The target is a FeoA domain-containing protein from Lachnospiraceae. Its binding site is a largely hydrophobic patch of beta strands and loops beside a helix, and the binder is a 126-residue nanobody.

Target sequence: MESLMNAKSGEVCTIKWMVGNPAVMDWIRGYDIEEGSQIQVIQQYSGSVIIGHGGVRLALDKTTAERIKI

Starting nanobody: QVQLVESGGGLVQAGGSLRLSCAASGNIYSLRVMGWYRQTPGSQRELVATIFIPGSSYAGNTNYVDSVKGRFTISGDNAKNTVYLQMSSLKPEDTAVYYCNLLNIPGFGSRVDEYWGQGTQVTVSS

Structure prediction before any mutation:
Amino acid sequence: MESLMNAKSGEVCTIKWMVGNPAVMDWIRGYDIEEGSQIQVIQQYSGSVIIGHGGVRLALDKTTAERIKI
Amino acid sequence: QVQLVESGGGLVQAGGSLRLSCAASGNIYSLRVMGWYRQTPGSQRELVATIFIPGSSYAGNTNYVDSVKGRFTISGDNAKNTVYLQMSSLKPEDTAVYYCNLLNIPGFGSRVDEYWGQGTQVTVSS
Repeated sequence: MESLMNAKSGEVCTIKWMVGNPAVMDWIRGYDIEEGSQIQVIQQYSGSVIIGHGGVRLALDKTTAERIKI
Repeated sequence: QVQLVESGGGLVQAGGSLRLSCAASGNIYSLRVMGWYRQTPGSQRELVATIFIPGSSYAGNTNYVDSVKGRFTISGDNAKNTVYLQMSSLKPEDTAVYYCNLLNIPGFGSRVDEYWGQGTQVTVSS
């Protein structure tokens, strides 16, 4: 099981776990992104990631990406 | 508001080359991702290539879908907010409408604003 912060740009991943700061994780869940969601890693930069799900794009810092398992 | 204008598409024989350009104008953030997607009728847009632009003059990270690696090169001119897709060794399966994409990044921990160009047709004849 690997952290999202280590995912490669272009990779399509399924989220296994989101266990971190509850406020941050709830913010992400507000976009219908949760465990079991399929996301695309649009770009990865030093552990920070830009992800896509449907029409939504989120920029996640390294700390957040570290707490999302794929 | 951001506008993206693609150019450089057209008809080319297999094995040929084309260079696409995408000029961005408007409220462009220094931190951004620009890229190219392509779409054929009845399919979803497919990511082709992206370039991460961290706001420095340093060249950003690039990414390519496997089917174009070694044949396509994405590059950018940060001063002009323009990206290019150099396409070489073109195949009929590269035939598609190519769309420029820009992601304005206010900062990490945020929703990213996404913009699309109108598309430019690339047709590769056998």

Numbering is sequential along each chain and follows no antibody scheme. Every structure and binding effect described here is computed, not measured.

The nanobody's CDR3 loop pairs with a target strand, forming backbone hydrogen bonds to Arg57 and Ala59, while its CDR2 rests against target Gln43 and Tyr45. Each variant makes two substitutions in the best design so far, so their separate effects are usually uncertain.

The first variant changes valine 112 to lysine and glutamate 114 to arginine. The valine packs against target Arg57, Leu58 and Ala59, and the glutamate forms a salt bridge with Arg57. The binder ends up with far worse predicted binding and no reliable pose. Two new positive charges beside the target's arginine probably replace attraction with repulsion.

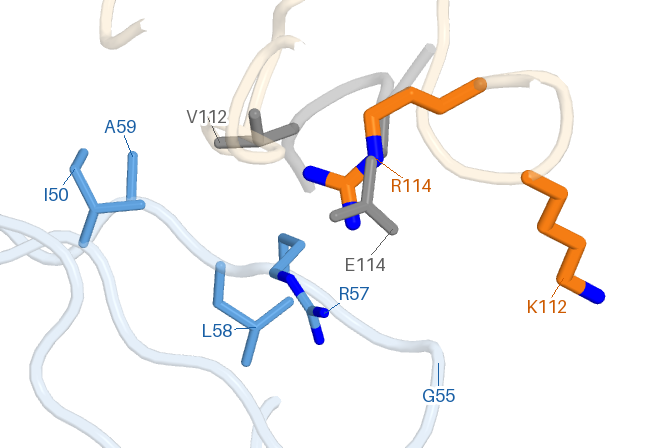
Lys112 and Arg114 are overlaid on the earlier pose near target Arg57, with old side chains gray, new ones orange and target residues blue. Dashes in these pictures mark polar contacts in a single prediction; only those that persist from model to model count as bonds in the text.

Next come isoleucine 51 to leucine and glycine 109 to alanine. The isoleucine grazes target Gln43, and the glycine's backbone bonds to target Ala59. After these substitutions, the binder is predicted to bind more loosely. Leu51 has no steady contact, while Ala109 keeps the bond. The loop may need glycine's conformational freedom here.

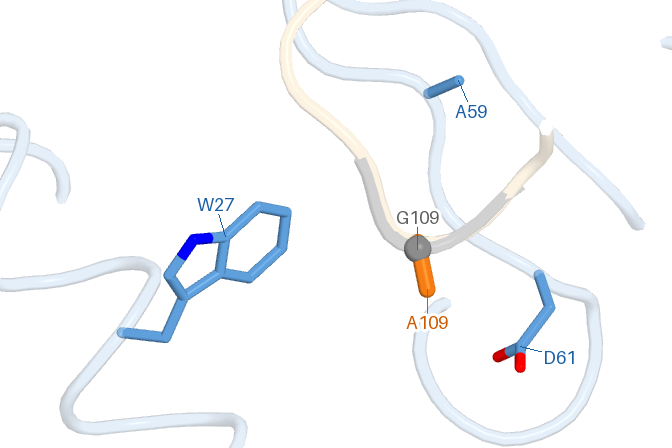
Glycine 109 to alanine is shown with target Trp27, Ala59 and Asp61.

Another variant combines phenylalanine 108 to isoleucine with serine 110 to glycine. The ring touches target Ser48, Ala59, Leu60 and Asp61, and the serine's backbone bonds to Ala59. With this pair, the binder is predicted to hold the target more loosely. Gly110 keeps the bond, but Ile108 reaches only Asp61, suggesting that a short, branched chain cannot cover the same surface.

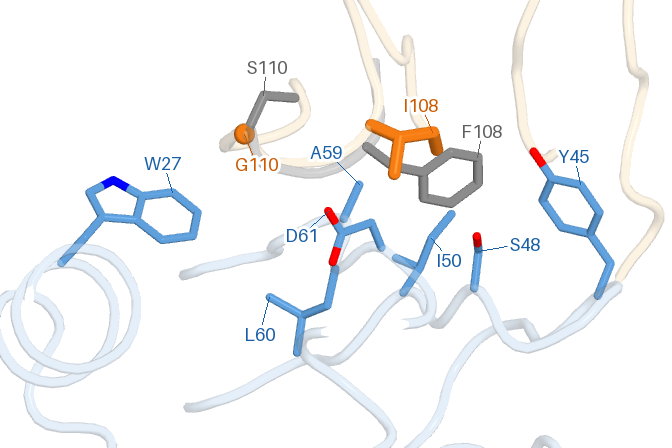
Phenylalanine 108 to isoleucine and serine 110 to glycine appear near target Ser48, Ala59 and Asp61.

Isoleucine 105 to leucine alters a residue packed against target Ile50, and serine 110 to leucine alters one paired with target Ala59. The model says this greatly weakens the interface. No dependable pose emerges, leaving the cause unclear, though leucine's shape may fit poorly at either position.

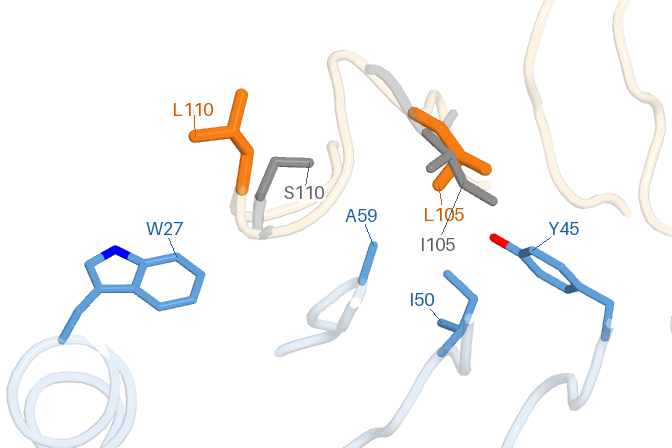
Isoleucine 105 to leucine and serine 110 to leucine are drawn with target Trp27, Ile50 and Ala59.

Phenylalanine 108 to leucine and valine 112 to methionine change the side chains lying on target Leu60 and Leu58, respectively. This binder falls far short of the best design so far in predicted binding. Its placement is uncertain. Both replacements are hydrophobic, so shape may matter as much as oiliness along this strand.

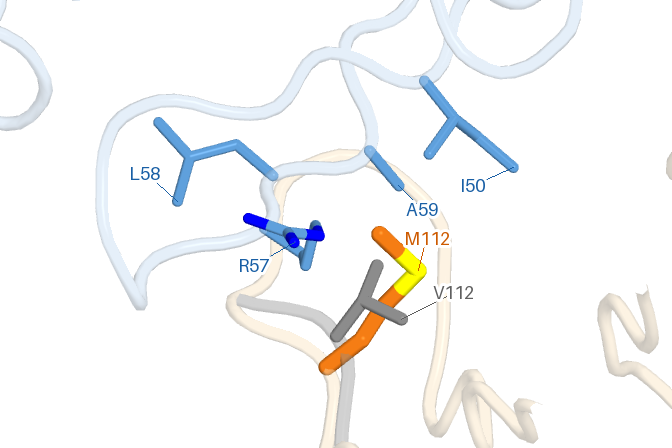
Valine 112 to methionine is shown beside target Ile50, Arg57, Leu58 and Ala59.

Phenylalanine 52, which packs on target Gln43 and Tyr45, now goes to glutamine, and serine 110, bonded to target Ala59, goes to aspartate. Predicted binding ends up much worse, with no settled pose. Losing hydrophobic packing at 52 and putting a charge near the target's nonpolar surface could both be costly.

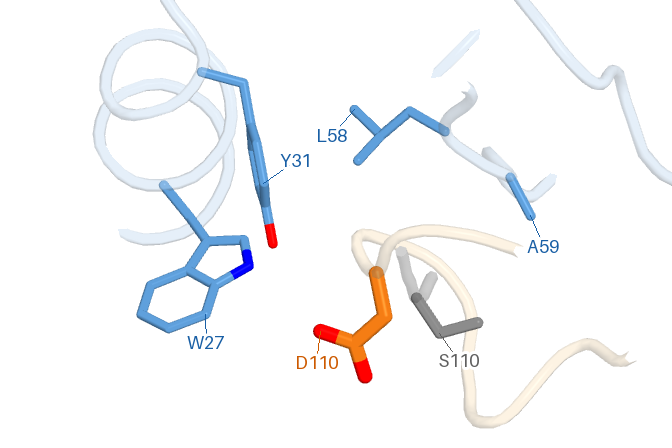
Serine 110 to aspartate appears with target Trp27, Tyr31, Leu58 and Ala59.

Leucine 103 to isoleucine is paired with phenylalanine 108 to methionine. The leucine rests on target Ile42, and the ring spans target Ser48 and Ala59 through Asp61. After the change, computed binding is looser. Ile103 only brushes Ile42 and Ile50, Met108 misses Leu60, and binder Val112 loses target Leu58. Thinner packing is a plausible cause.

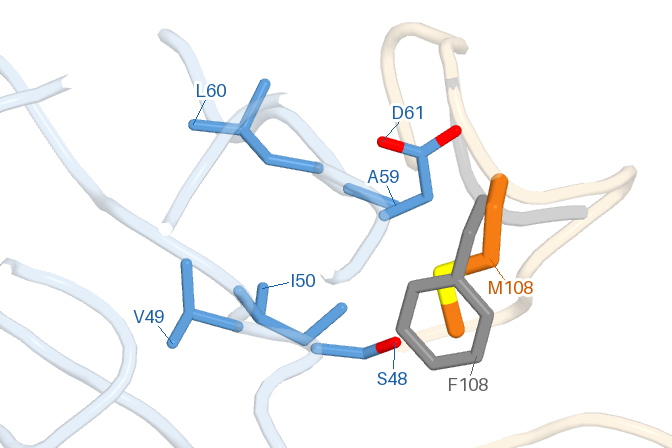
Phenylalanine 108 to methionine is drawn with target Ser48, Ala59, Leu60 and Asp61.

Phenylalanine 108 to asparagine replaces the same ring, while arginine 111 to leucine replaces a chain lying on target Tyr31 and Leu58. So altered, the binder is expected to bind less tightly. Leu111 keeps both contacts, and binder Leu103 shifts from target Ile42 to Ile50. Asn108 hydrogen-bonds to Ser48 and touches Asp61, which probably cannot repay the lost ring packing.

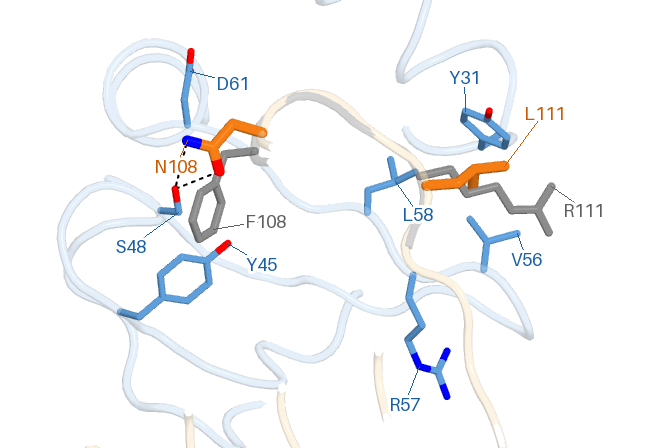
Phenylalanine 108 to asparagine and arginine 111 to leucine appear with target Tyr31, Ser48, Leu58 and Asp61.

In CDR2, isoleucine 51 to leucine joins phenylalanine 52 to methionine. The isoleucine skims target Gln43, and the ring packs on Gln43 and Tyr45. The model says the pair strengthens the interface, and both substitutions are carried forward. The new residues touch the same partners, so their contacts do not explain the gain. Methionine may settle more easily while staying hydrophobic.

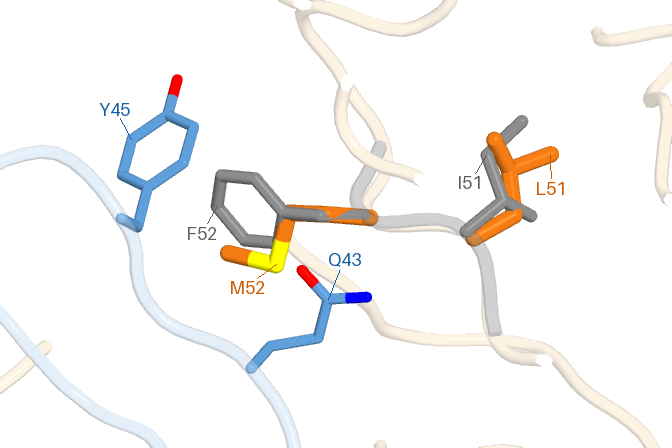
Isoleucine 51 to leucine and phenylalanine 52 to methionine are shown beside target Gln43 and Tyr45.

Glycine 109 to serine and arginine 111 to isoleucine follow. The glycine bonds to target Ala59, and the arginine lies on target Tyr31 and Leu58. This binder is predicted to trail the best design so far by a wide margin. All those contacts survive, so the cause is not evident, though a side chain at 109 may strain the loop.

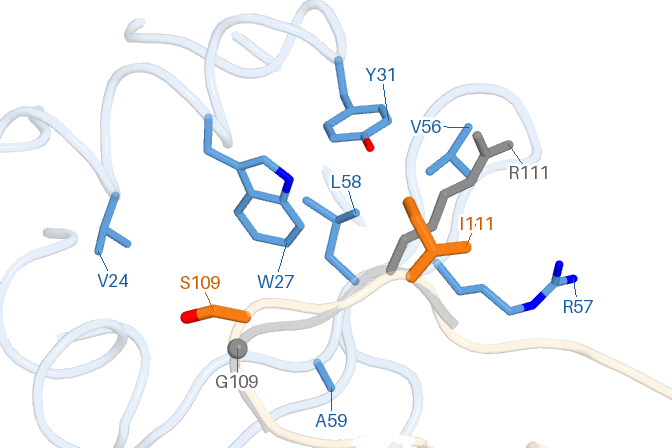
Glycine 109 to serine and arginine 111 to isoleucine are drawn with target Tyr31, Leu58 and Ala59.

Isoleucine 105 to phenylalanine and valine 112 to isoleucine enlarge residues resting on target Ile50 and on target Arg57 through Ala59, respectively. Modelled binding ends up far worse. Phe105 adds a contact with Ala59 and Ile112 adds one with Ile50. Extra contacts need not mean a better fit, and these side chains may crowd the same space.

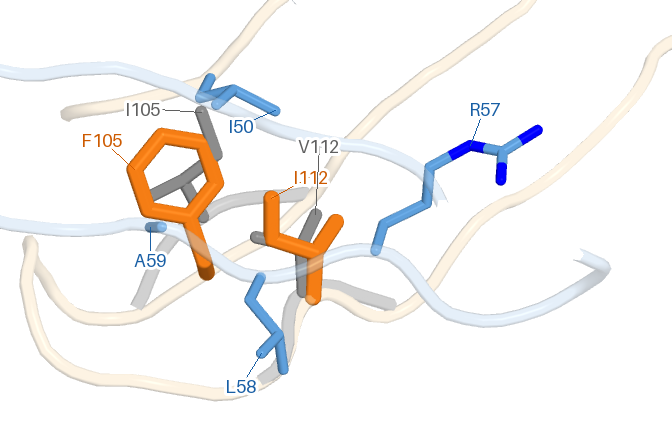
Isoleucine 105 to phenylalanine and valine 112 to isoleucine appear near target Ile50 and Ala59.

The next variant takes phenylalanine 108 to tryptophan and valine 112 to lysine. In the current design the ring also reaches target Tyr45 and Ile50, while the valine still lies along target Arg57 through Ala59. Afterward, the binder is expected to bind far more loosely, and its pose is unresolved. Lysine beside Arg57 is the natural suspect, since both carry positive charge.

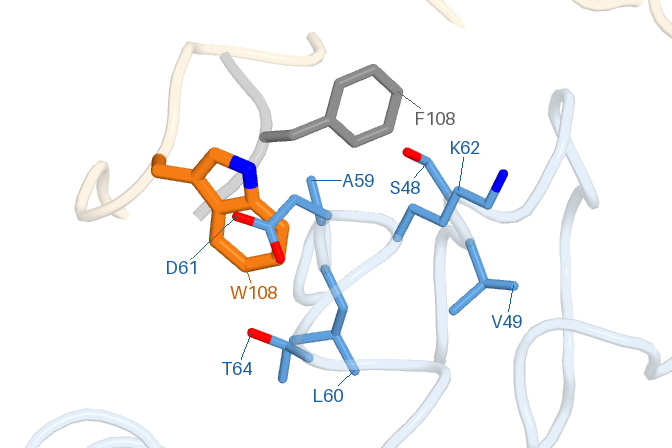
Phenylalanine 108 to tryptophan is overlaid on the earlier pose near target Ser48, Ala59 and Asp61.

Phenylalanine 108 to tryptophan is also tested with glycine 107 to tyrosine. The glycine just brushes target Ala59, next to the ring's broad footprint. With these substitutions, the binder is predicted to bind more tightly, and both are kept. Tyr107 still makes little contact. Trp108 gains target Val49 and gives up Leu60, retaining Tyr45, Ser48, Ile50, Ala59 and Asp61. The larger ring may cover this surface better, and its acceptance here points to Lys112 as the previous variant's problem.

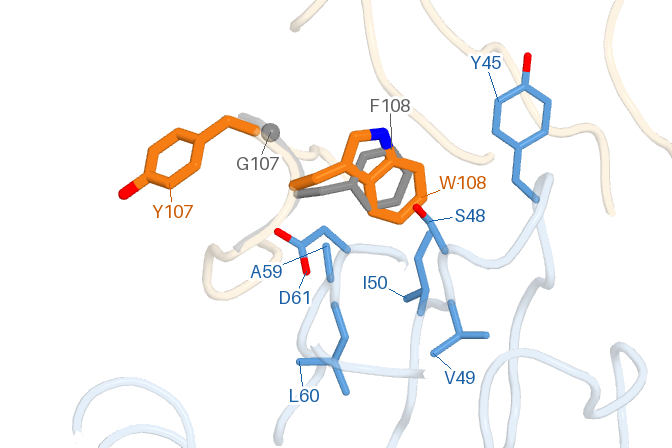
Glycine 107 to tyrosine and phenylalanine 108 to tryptophan are shown with target Tyr45, Val49, Ile50 and Ala59.

Proline 54 to glutamate changes a residue packed on target Tyr45, and serine 110 to valine changes one bonded to target Ala59. The model says the interface strengthens, and this becomes the best design so far. Glu54 hydrogen-bonds to Tyr45, and Val110 keeps the backbone bond. Binder Leu47 gains target Gln40 and binder Ala59 gains target Tyr45, although Val112 loses target Leu58 and Ala59. The new hydrogen bond may help, as may valine's preference for strand conformations.

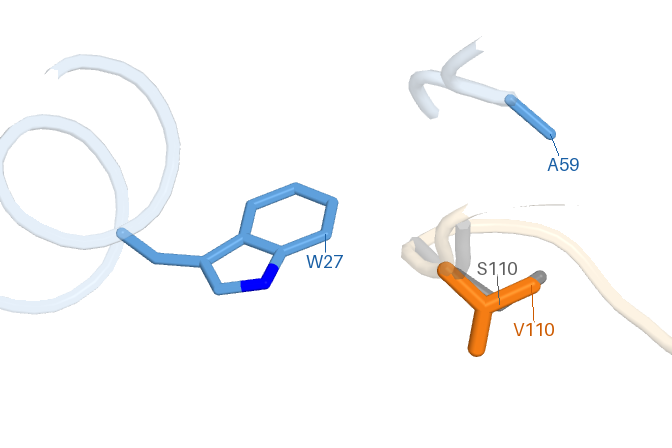
Serine 110 to valine is drawn beside target Trp27 and Ala59.

Tryptophan 108 to tyrosine comes with valine 110 to isoleucine. The tryptophan stretches from target Tyr45 to Asp61, and the valine pairs with target Ala59. This binder is predicted to perform far below the best design so far. Ile110 keeps the bond, but Tyr108 loses Tyr45, Val49 and Ile50, and binder Ala59 also leaves Tyr45. Aromatic character alone appears insufficient at 108.

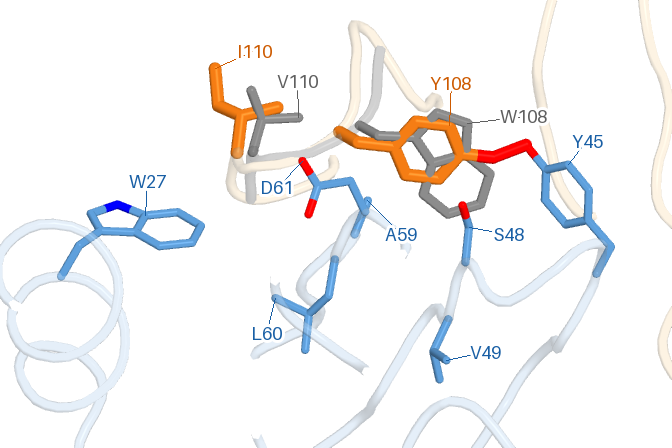
Tryptophan 108 to tyrosine and valine 110 to isoleucine appear with target Trp27, Tyr45, Val49 and Ala59.

Glycine 109 to leucine and valine 112 to methionine alter residues whose backbones bond to target Ala59 and Arg57. Predicted binding ends up much worse. Both bonds persist, Leu109 reaches target Val24, Leu60, Asp61 and Thr64, and Met112 adds Ile50, Leu58 and Ala59. However, binder Trp108 loses Val49 and Ile50, suggesting that the added bulk displaces it.

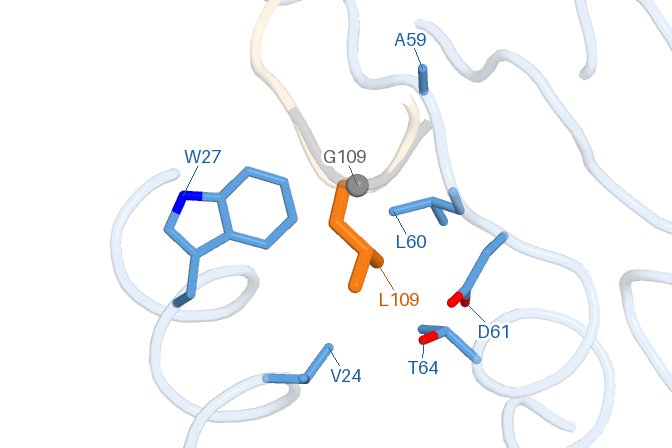
Glycine 109 to leucine is shown with target Val24, Leu60, Asp61 and Thr64.

Tryptophan 108 to isoleucine and glutamate 114 to tryptophan replace the wide ring and the salt-bridge partner of target Arg57. After this, modelled binding is far looser. Ile108 retains only target Ser48, Ala59 and Asp61. Trp114 packs on target Gly55 and Arg57 and hydrogen-bonds to the Gly55 backbone, while binder Leu31 gains target Tyr45. These additions apparently cannot offset the lost packing and charge pairing.

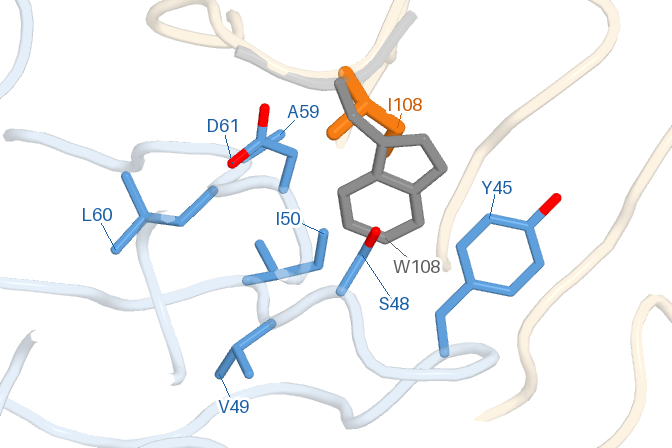
Tryptophan 108 to isoleucine is drawn with target Tyr45, Val49, Ile50 and Ala59.

Glycine 109 to serine and valine 110 to isoleucine change both residues bonded to target Ala59. The resulting binder is expected to bind much more loosely. Ile110 keeps its bond and packs on target Trp27, Tyr31 and Leu58, but Ser109 loses its own and only grazes Trp27. Despite some gains elsewhere, binder Glu54 and Ala59 lose target Tyr45, and binder Leu47 loses target Gln40. A disturbed loop may shift the whole nanobody.

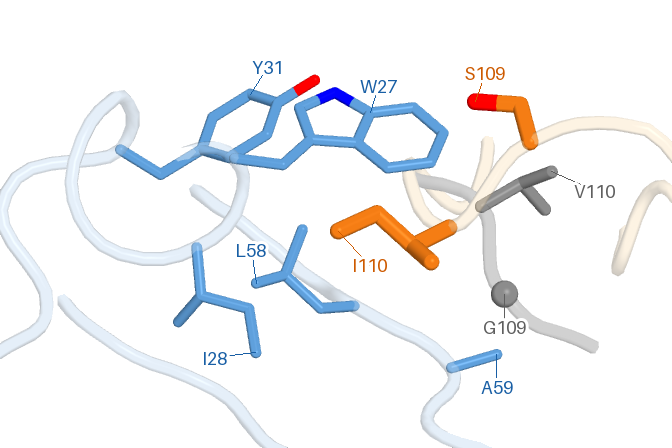
Glycine 109 to serine and valine 110 to isoleucine appear near target Trp27, Tyr31 and Ala59.

Leucine 103, now packed on target Arg57, goes to aspartate, and arginine 111, on target Tyr31 and Leu58, goes to leucine. The model says the interface weakens greatly. Yet Asp103 forms a salt bridge with Arg57, binder Tyr37 and Asn101 gain hydrogen bonds to it, and Leu111 adds target Val56. These contacts do not explain the loss, though stripping water from aspartate may cost more than its pairing returns.

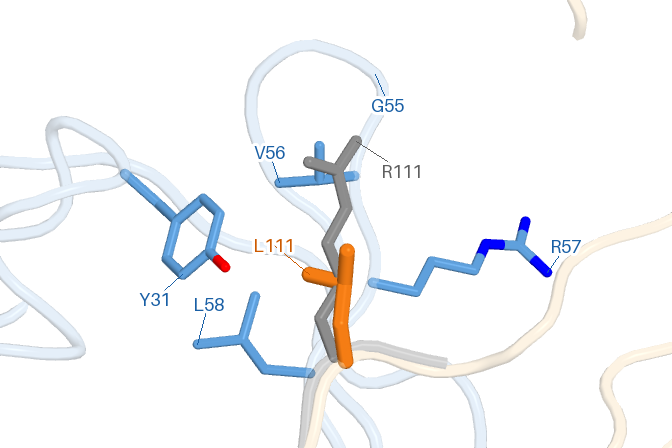
Arginine 111 to leucine is shown with target Tyr31, Val56 and Leu58.

The best design overall carries Leu51, Met52, Glu54, Tyr107, Trp108 and Val110. It is predicted to bind far better than the starting nanobody, with a confidently modelled interface.

Final sequence: QVQLVESGGGLVQAGGSLRLSCAASGNIYSLRVMGWYRQTPGSQRELVATLMIEGSSYAGNTNYVDSVKGRFTISGDNAKNTVYLQMSSLKPEDTAVYYCNLLNIPYWGVRVDEYWGQGTQVTVSS

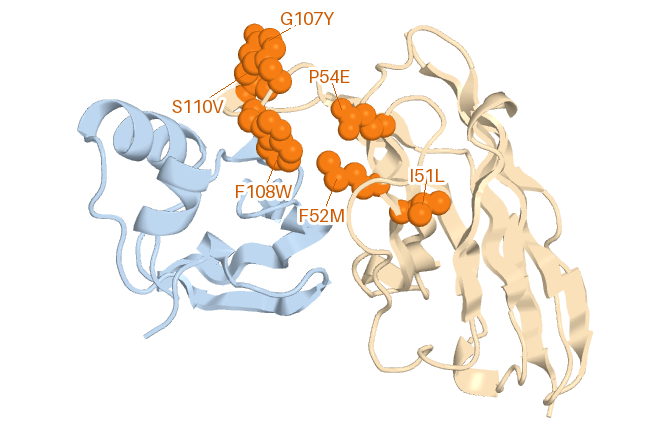
The final complex shows the target in pale blue, the binder in pale orange and the substituted side chains as orange spheres.

Against this target, the predictions favor a CDR3 whose backbone pairs with target Ala59 through binder positions 109 and 110, and with target Arg57 through 112. They favor glycine at 109, compact valines at 110 and 112, and a broad tryptophan at 108 reaching target Tyr45, Val49 and Ile50. Around this core, the preferred binder keeps Leu103 and Glu114 against target Arg57, Ile105 on target Ile50, and Arg111 across target Tyr31 and Leu58. In CDR2, it places a hydrophobic methionine at 52 against target Gln43 and Tyr45, and a glutamate at 54 that hydrogen-bonds to Tyr45.

Although paired substitutions leave individual contributions uncertain, the predictions argue against positive charge at 112 or 114, any side chain at 109, smaller residues at 108, and anything larger than valine at 110 or 112. Added contacts count for little when they come at the expense of the loop's fit along the target strand.